Mutations in an antibody Fv against an LRR domain-containing protein from Cannabaceae

Target (residues unprefixed): MLHIGGQIPTFTRLTDEPLKHIKYLPNSTYIHLYQAYDGEQQHFEEDGFQTLKELLLGKLDGLKVVKIDRGALQLLEEFEVEDCLLMQEIPSNIEQLPSLKSLQIKDMPREFMAGLQPNTGSNYSKIKHITSVAIQ

Starting Fv (heavy chain H:, light chain L:, each numbered sequentially): VH: EVQLQQFGAELVKPGASVKISCKASGYISLADFIDWVKQSHGKSLEWIGDILPRRGETVYNQKFKGKATLTVDKSSSTAYMELRSLTSEDTAIYYCARRHFWIMDHWGQGTSVTVSS VL: DIVMTQSPSSLSVSAGEKVTMSCKSSQSLYISELKINFLAWYQQKPGQPPKLLISGASDRYSGVPDRFTGSGSGTDFTLTISSVQAEDLAVYYCQNQIPGQPTFGAGTKLELK

All structures and binding effects here are computed predictions, not experimental measurements.

Mutant 1. Consider H:Phe33→His with H:Leu52→Trp, where neither old residue steadily touches the target. The pair tends to improve predicted binding and becomes the reference. H:His33 makes no steady contact either, but H:Trp52 lies against His3, Tyr30 and His32. Its broad ring plausibly suits this aromatic patch, though its share of the gain is unknown.

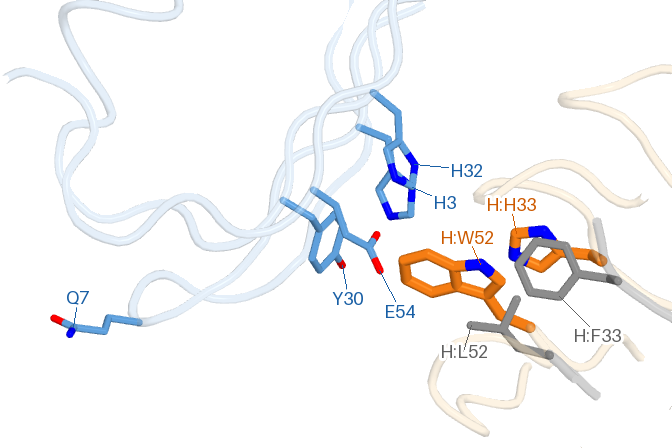
H:Leu52→Trp and H:Phe33→His near His3, Tyr30 and His32, with old side chains gray, new ones orange and target residues blue. Each close-up shows one of several predicted models, with close polar atoms joined by dashes; the text counts only contacts that most of the models share.

Mutant 2. H:His100→Arg replaces a residue that touches Tyr34 and hydrogen-bonds to Glu82; L:Leu34→Ser replaces one touching Met1 and Ala36. They render the binder less potent in prediction. H:Arg100 forms salt bridges with Glu80 and Glu82 but approaches the like-charged Lys106, while L:Ser34 makes a backbone hydrogen bond with Phe11. Repulsion and lost nonpolar contact may outweigh the new bonds.

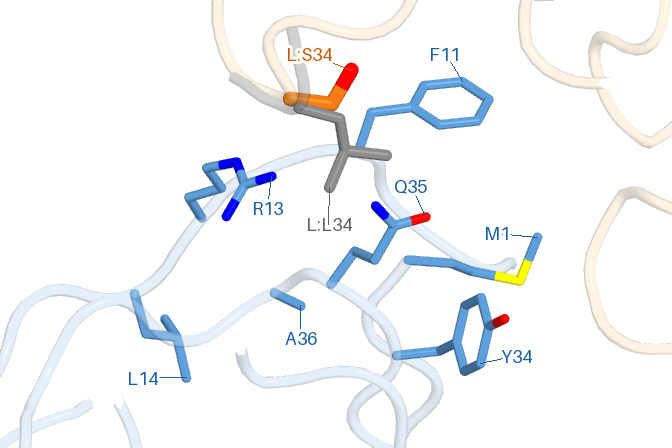
L:Leu34→Ser with Met1, Phe11 and Ala36.

Mutant 3. H:His100→Val alters the same Glu82 partner, and H:Phe101→Val shrinks a ring touching Met1, His32, Tyr34 and Leu56. Predicted call: far worse. The pose shifts, and the contacts with Glu82 and Leu56 disappear. Valine cannot form a side-chain hydrogen bond and is probably too short to replace the ring.

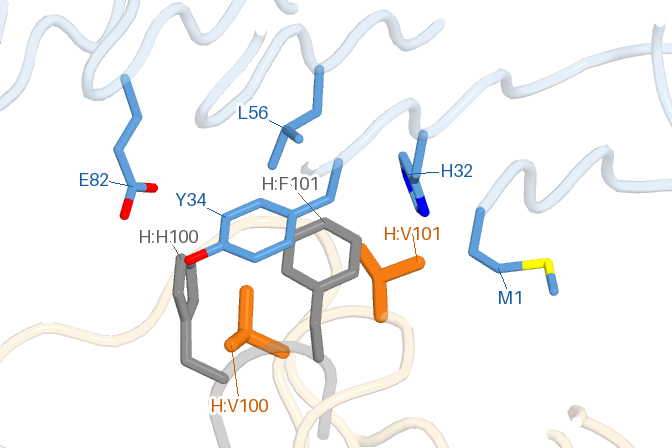
H:Phe101→Val and H:His100→Val with Tyr34, Leu56 and Glu82.

Mutant 4. H:Leu30→Lys changes a residue that rests against Glu78 and Glu80 and bonds to Glu80 through its backbone; H:His100→Asn again changes the Glu82 partner. Computed scoring places the pair far below the reference. No reliable binding arrangement emerges, so contacts cannot explain the drop, even though nearby glutamates might seem to invite lysine.

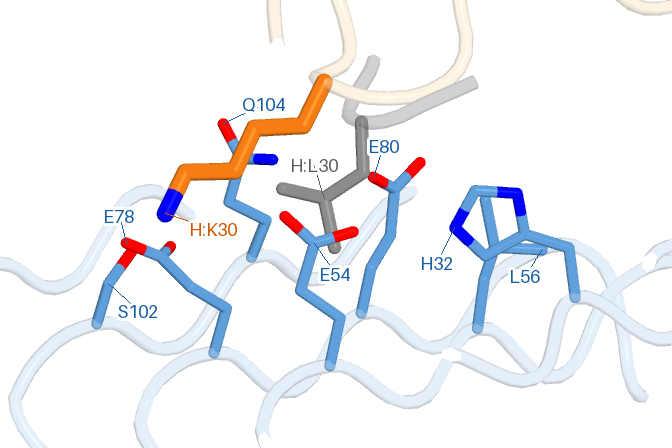
H:Leu30→Lys, laid onto the reference pose, with Glu54, Glu78 and Glu80.

Mutant 5. H:Pro53→Ile alters a residue without steady target contact, and L:Ile36→Leu one touching Gln35. Assuming the binder acquires both, the complex is predicted to be more stable, and this becomes the reference. Neither new side chain holds a contact, but the H:Ile28 backbone now bonds to Gln104 and L:Leu34 reaches Gln35. The benefit may be indirect, perhaps from a loop relaxing without proline.

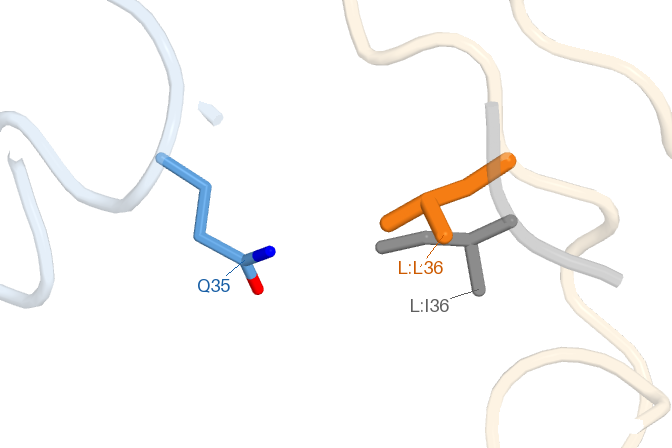
L:Ile36→Leu beside Gln35.

Mutant 6. Consider the reversions H:Trp52→Leu, removing the ring on His3, Tyr30 and His32, and L:Leu36→Ile, at a position now out of contact. They tend to leave predicted binding about the same, and the reference stays. H:Leu52 only grazes Tyr30, as L:Ile36 does Gln35, while H:Glu57 gains contact with Tyr30. Tryptophan thus seems dispensable here, and the retained H:His33 and H:Ile53 may matter more than their contacts suggest.

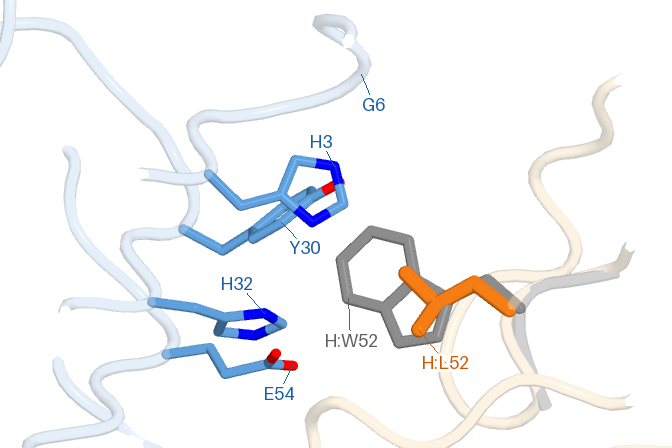
H:Trp52→Leu with His3, Tyr30 and His32.

Mutant 7. H:Ser29→Tyr replaces a hydrogen-bond partner of Glu80, and L:Leu34→Tyr a residue touching Met1, Phe11, Gln35 and Ala36. The pair renders the modelled binder far less potent. Its placement on the target becomes uncertain, leaving no contacts to interpret. A bulky ring may not fit where serine meets Glu80, but either mutation could be responsible.

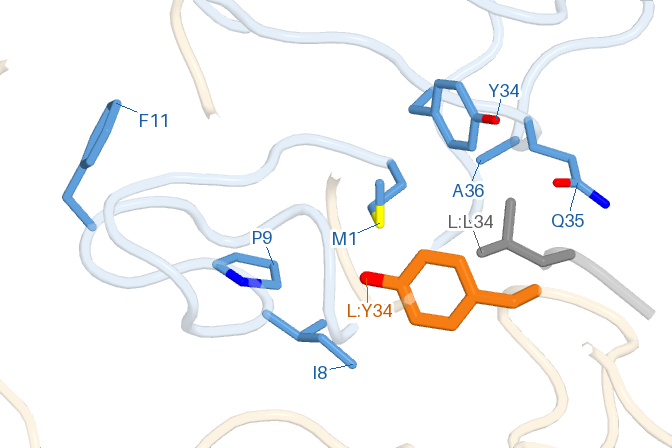
L:Leu34→Tyr with Met1, Phe11, Gln35 and Ala36.

Mutant 8. H:Arg54→Asn changes a residue salt-bridged to Glu54 and Glu78, and L:Phe38→Leu one touching Phe11. Predicted call: better, making this the reference. H:Asn54 hydrogen-bonds to both glutamates, L:Leu38 keeps Phe11, and H:Tyr27 gains a bond to the Ile105 backbone. With H:Arg55 next door to supply charge, a compact neutral donor may be enough at H:54.

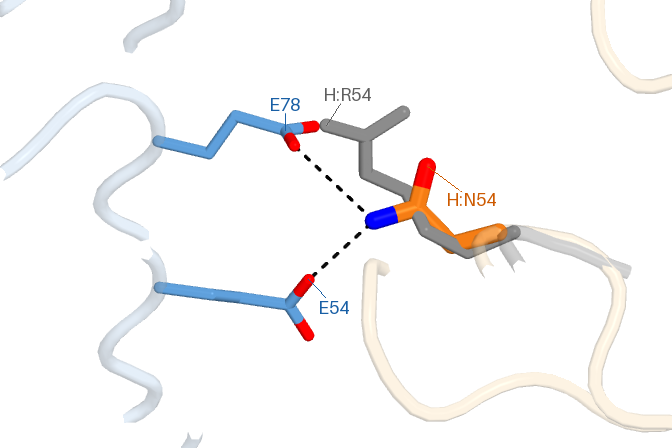
H:Arg54→Asn with Glu54 and Glu78.

Mutant 9. H:Trp52→Phe trims a ring now touching His3, Gly6, Tyr30, His32 and Glu54, while L:Leu38→Phe restores the original neighbor of Phe11. Computed scoring places this mutant below the reference. H:Phe52 keeps only Tyr30 and His32, L:Phe38 still meets Phe11, and H:Arg55 loses its salt bridge to Glu78. Since leucine was tolerated at H:52 earlier, the smaller ring may not be the whole cause.

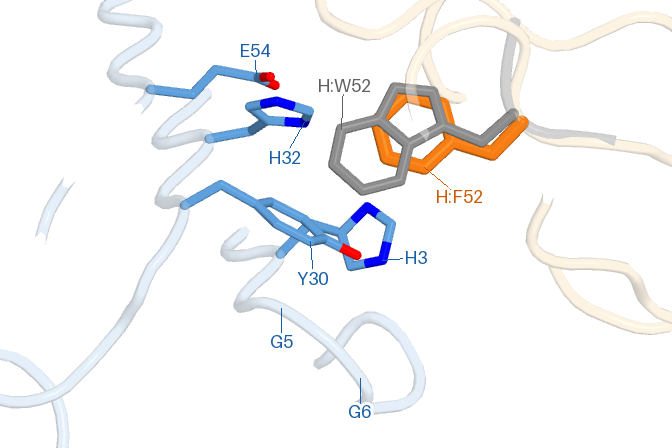
H:Trp52→Phe with His3, Gly6, Tyr30, His32 and Glu54.

Mutant 10. L:Leu34→Phe enlarges a residue touching Met1 and Phe11, and L:Leu38→Val shortens another on Phe11. With both, the complex is expected to be about as stable as before, so neither is kept. L:Phe34 extends to Thr12, Arg13, Gln35 and Ala36, and L:Val38 retains Phe11. Heavy-chain contacts with Gly6 and Ile8 lapse, possibly offsetting the wider coverage.

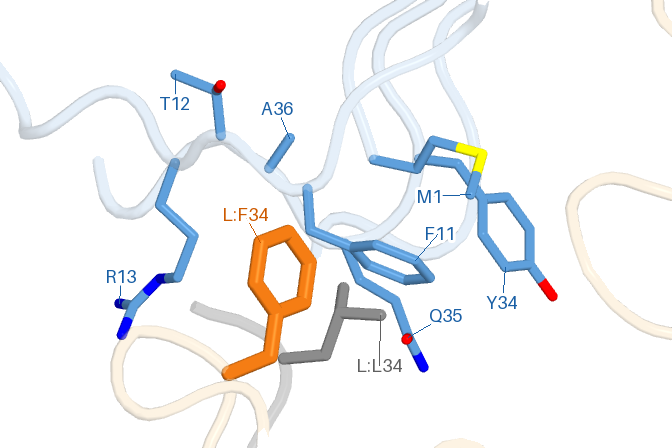
L:Leu34→Phe with Met1, Phe11, Thr12, Arg13, Gln35 and Ala36.

Mutant 11. Consider H:Leu30→Lys, where leucine now touches Glu54, Glu78, Phe79, Glu80 and Gln104, together with L:Glu33→Gln, where glutamate lies along Phe11, Thr12 and Arg13. The pair tends to worsen predicted binding greatly. In a shifted pose, H:Lys30 keeps only Glu78 and the backbone bond to Glu80, and L:Gln33 merely brushes Thr15 and Ala36. Both lysine mutants fare badly, suggesting that H:30 needs nonpolar bulk more than opposite charge, although neither isolates it.

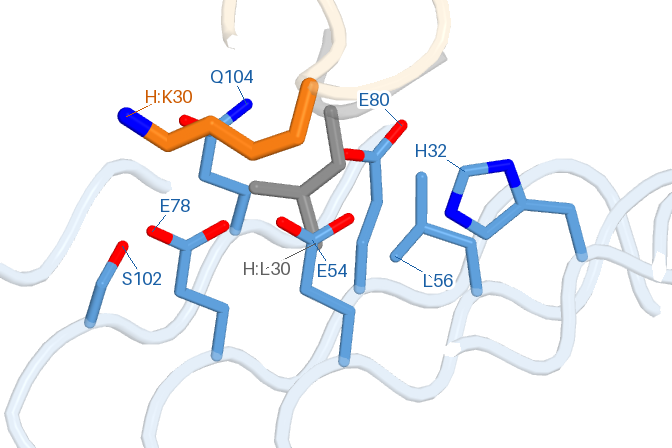
H:Leu30→Lys with Glu54, Glu78, Glu80 and Gln104.

Mutant 12. H:Leu30→Tyr replaces the same leucine beside Glu78 and Glu80, and H:Ala31→Ile enlarges a small residue touching His32. They render the binder far less potent in prediction. The model finds no dependable docking geometry. Crowding by adjacent larger side chains is possible, but there are no contacts to confirm it.

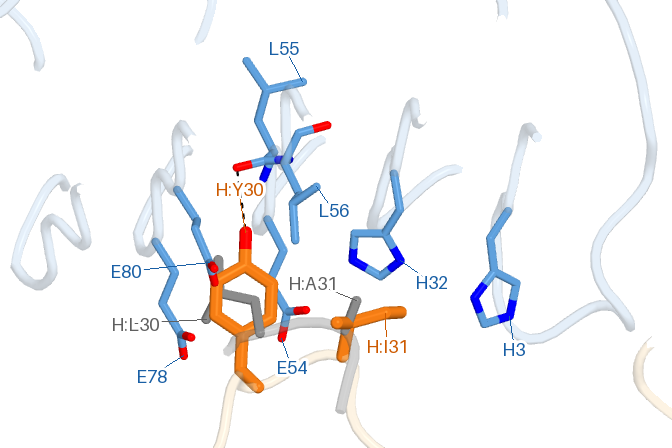
H:Leu30→Tyr and H:Ala31→Ile with His32, Glu78 and Glu80.

Mutant 13. H:Leu30→Phe puts another ring at that site, and L:Ile31→Met changes a residue touching Phe11. Predicted call: no real difference, so the reference stands. H:Phe30 keeps the leucine's contacts and adds Ser102, while L:Met31 stays on Phe11. A ring evidently can fit at H:30, which points to the hydroxyl or H:Ile31 as the trouble in mutant 12.

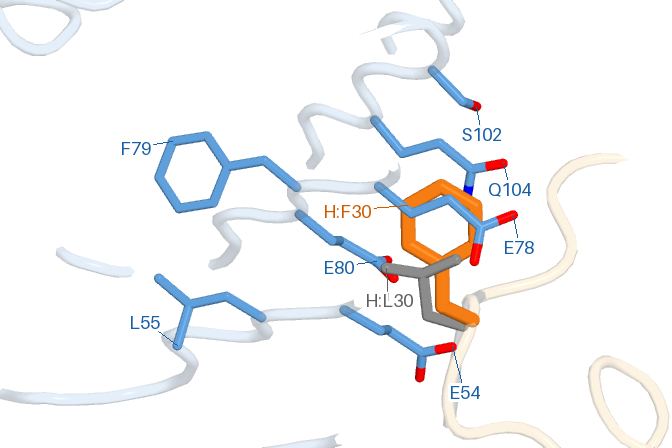
H:Leu30→Phe with Glu78, Phe79, Glu80, Ser102 and Gln104.

Mutant 14. L:Leu38→Ile changes a contact with Phe11, and L:Pro99→Gln a contact with Pro9 and Phe11. Computed scoring places the pair about level with the reference, which is retained. L:Ile38 has no steady contact and L:Gln99 only skims Met1, while H:Tyr27 gains a hydrogen bond to Gln104. These light-chain contacts appear to contribute little, or to be readily compensated.

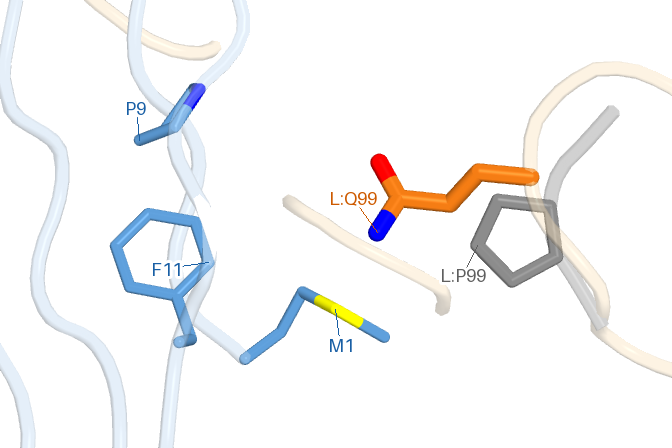
L:Pro99→Gln with Met1, Pro9 and Phe11.

Mutant 15. H:Ala31→Gln lengthens the residue on His32, and H:Phe101→Met replaces the ring touching Met1, His32, Tyr34 and Leu56. Assuming both changes, the modelled complex is less stable. H:Gln31 hydrogen-bonds to His3 and His32, but H:Met101 loses His32 and H:Tyr27 loses Ile105. The new bonds probably do not make up for the missing ring and the disturbance at H:Tyr27.

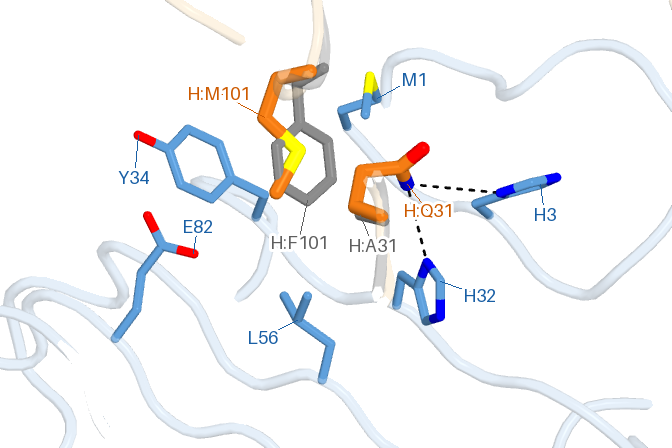
H:Phe101→Met and H:Ala31→Gln with Met1, His3, His32, Tyr34 and Leu56.

Mutant 16. Consider H:Arg55→Phe, where arginine touches Tyr30 and forms salt bridges with Glu54 and Glu78, along with L:Ile31→Tyr, where isoleucine touches Phe11. The pair tends to worsen predicted binding sharply. H:Phe55 rests against Tyr30 and Glu54, and L:Tyr31 keeps Phe11. Leaving the glutamates without their charged partner is the likeliest cost, though the tyrosine may contribute.

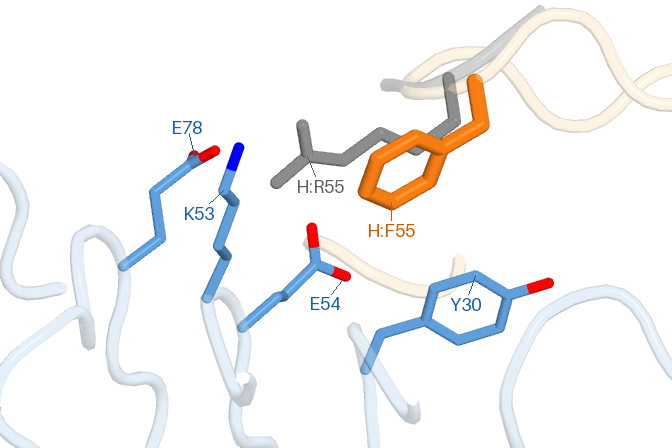
H:Arg55→Phe with Tyr30, Glu54 and Glu78.

The best design overall is mutant 8, predicted to bind far better than the start, with a confidently modelled interface. It carries H:Phe33→His, H:Leu52→Trp, H:Pro53→Ile, H:Arg54→Asn, L:Ile36→Leu and L:Phe38→Leu.

Final Fv: VH: EVQLQQFGAELVKPGASVKISCKASGYISLADHIDWVKQSHGKSLEWIGDIWINRGETVYNQKFKGKATLTVDKSSSTAYMELRSLTSEDTAIYYCARRHFWIMDHWGQGTSVTVSS VL: DIVMTQSPSSLSVSAGEKVTMSCKSSQSLYISELKLNLLAWYQQKPGQPPKLLISGASDRYSGVPDRFTGSGSGTDFTLTISSVQAEDLAVYYCQNQIPGQPTFGAGTKLELK

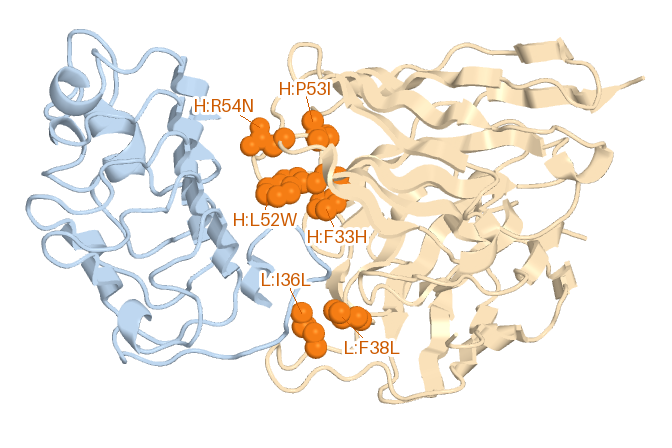
The final complex, with the target pale blue, the binder pale orange and side chains that differ from the start as orange spheres.

The predictions favor a heavy chain that meets the target's acidic strands with hydrogen-bond donors and well-placed charge: H:Tyr27 and H:Ser29 at Glu80, H:His100 at Glu82, and H:Asn54 with positive H:Arg55 at Glu54 and Glu78. Between these, H:30 suits leucine or phenylalanine, and H:31 is best left small. H:101 favors an aromatic ring over Met1, His32, Tyr34 and Leu56. Tryptophan at H:52 covers His3, Tyr30 and His32, though leucine can serve. The light chain is more permissive, accepting several nonpolar side chains at L:31, L:34 and L:38 around Phe11, while L:Glu33 beside Arg13 seems worth keeping.

Because every mutant pairs mutations, the warnings are inferences. The predictions argue against lysine at H:30, arginine at H:100 near Lys106, losing the H:55 charge or the H:101 ring, and tyrosine at H:29, H:30, L:31 or L:34. Extra contacts alone do not reliably improve predicted binding.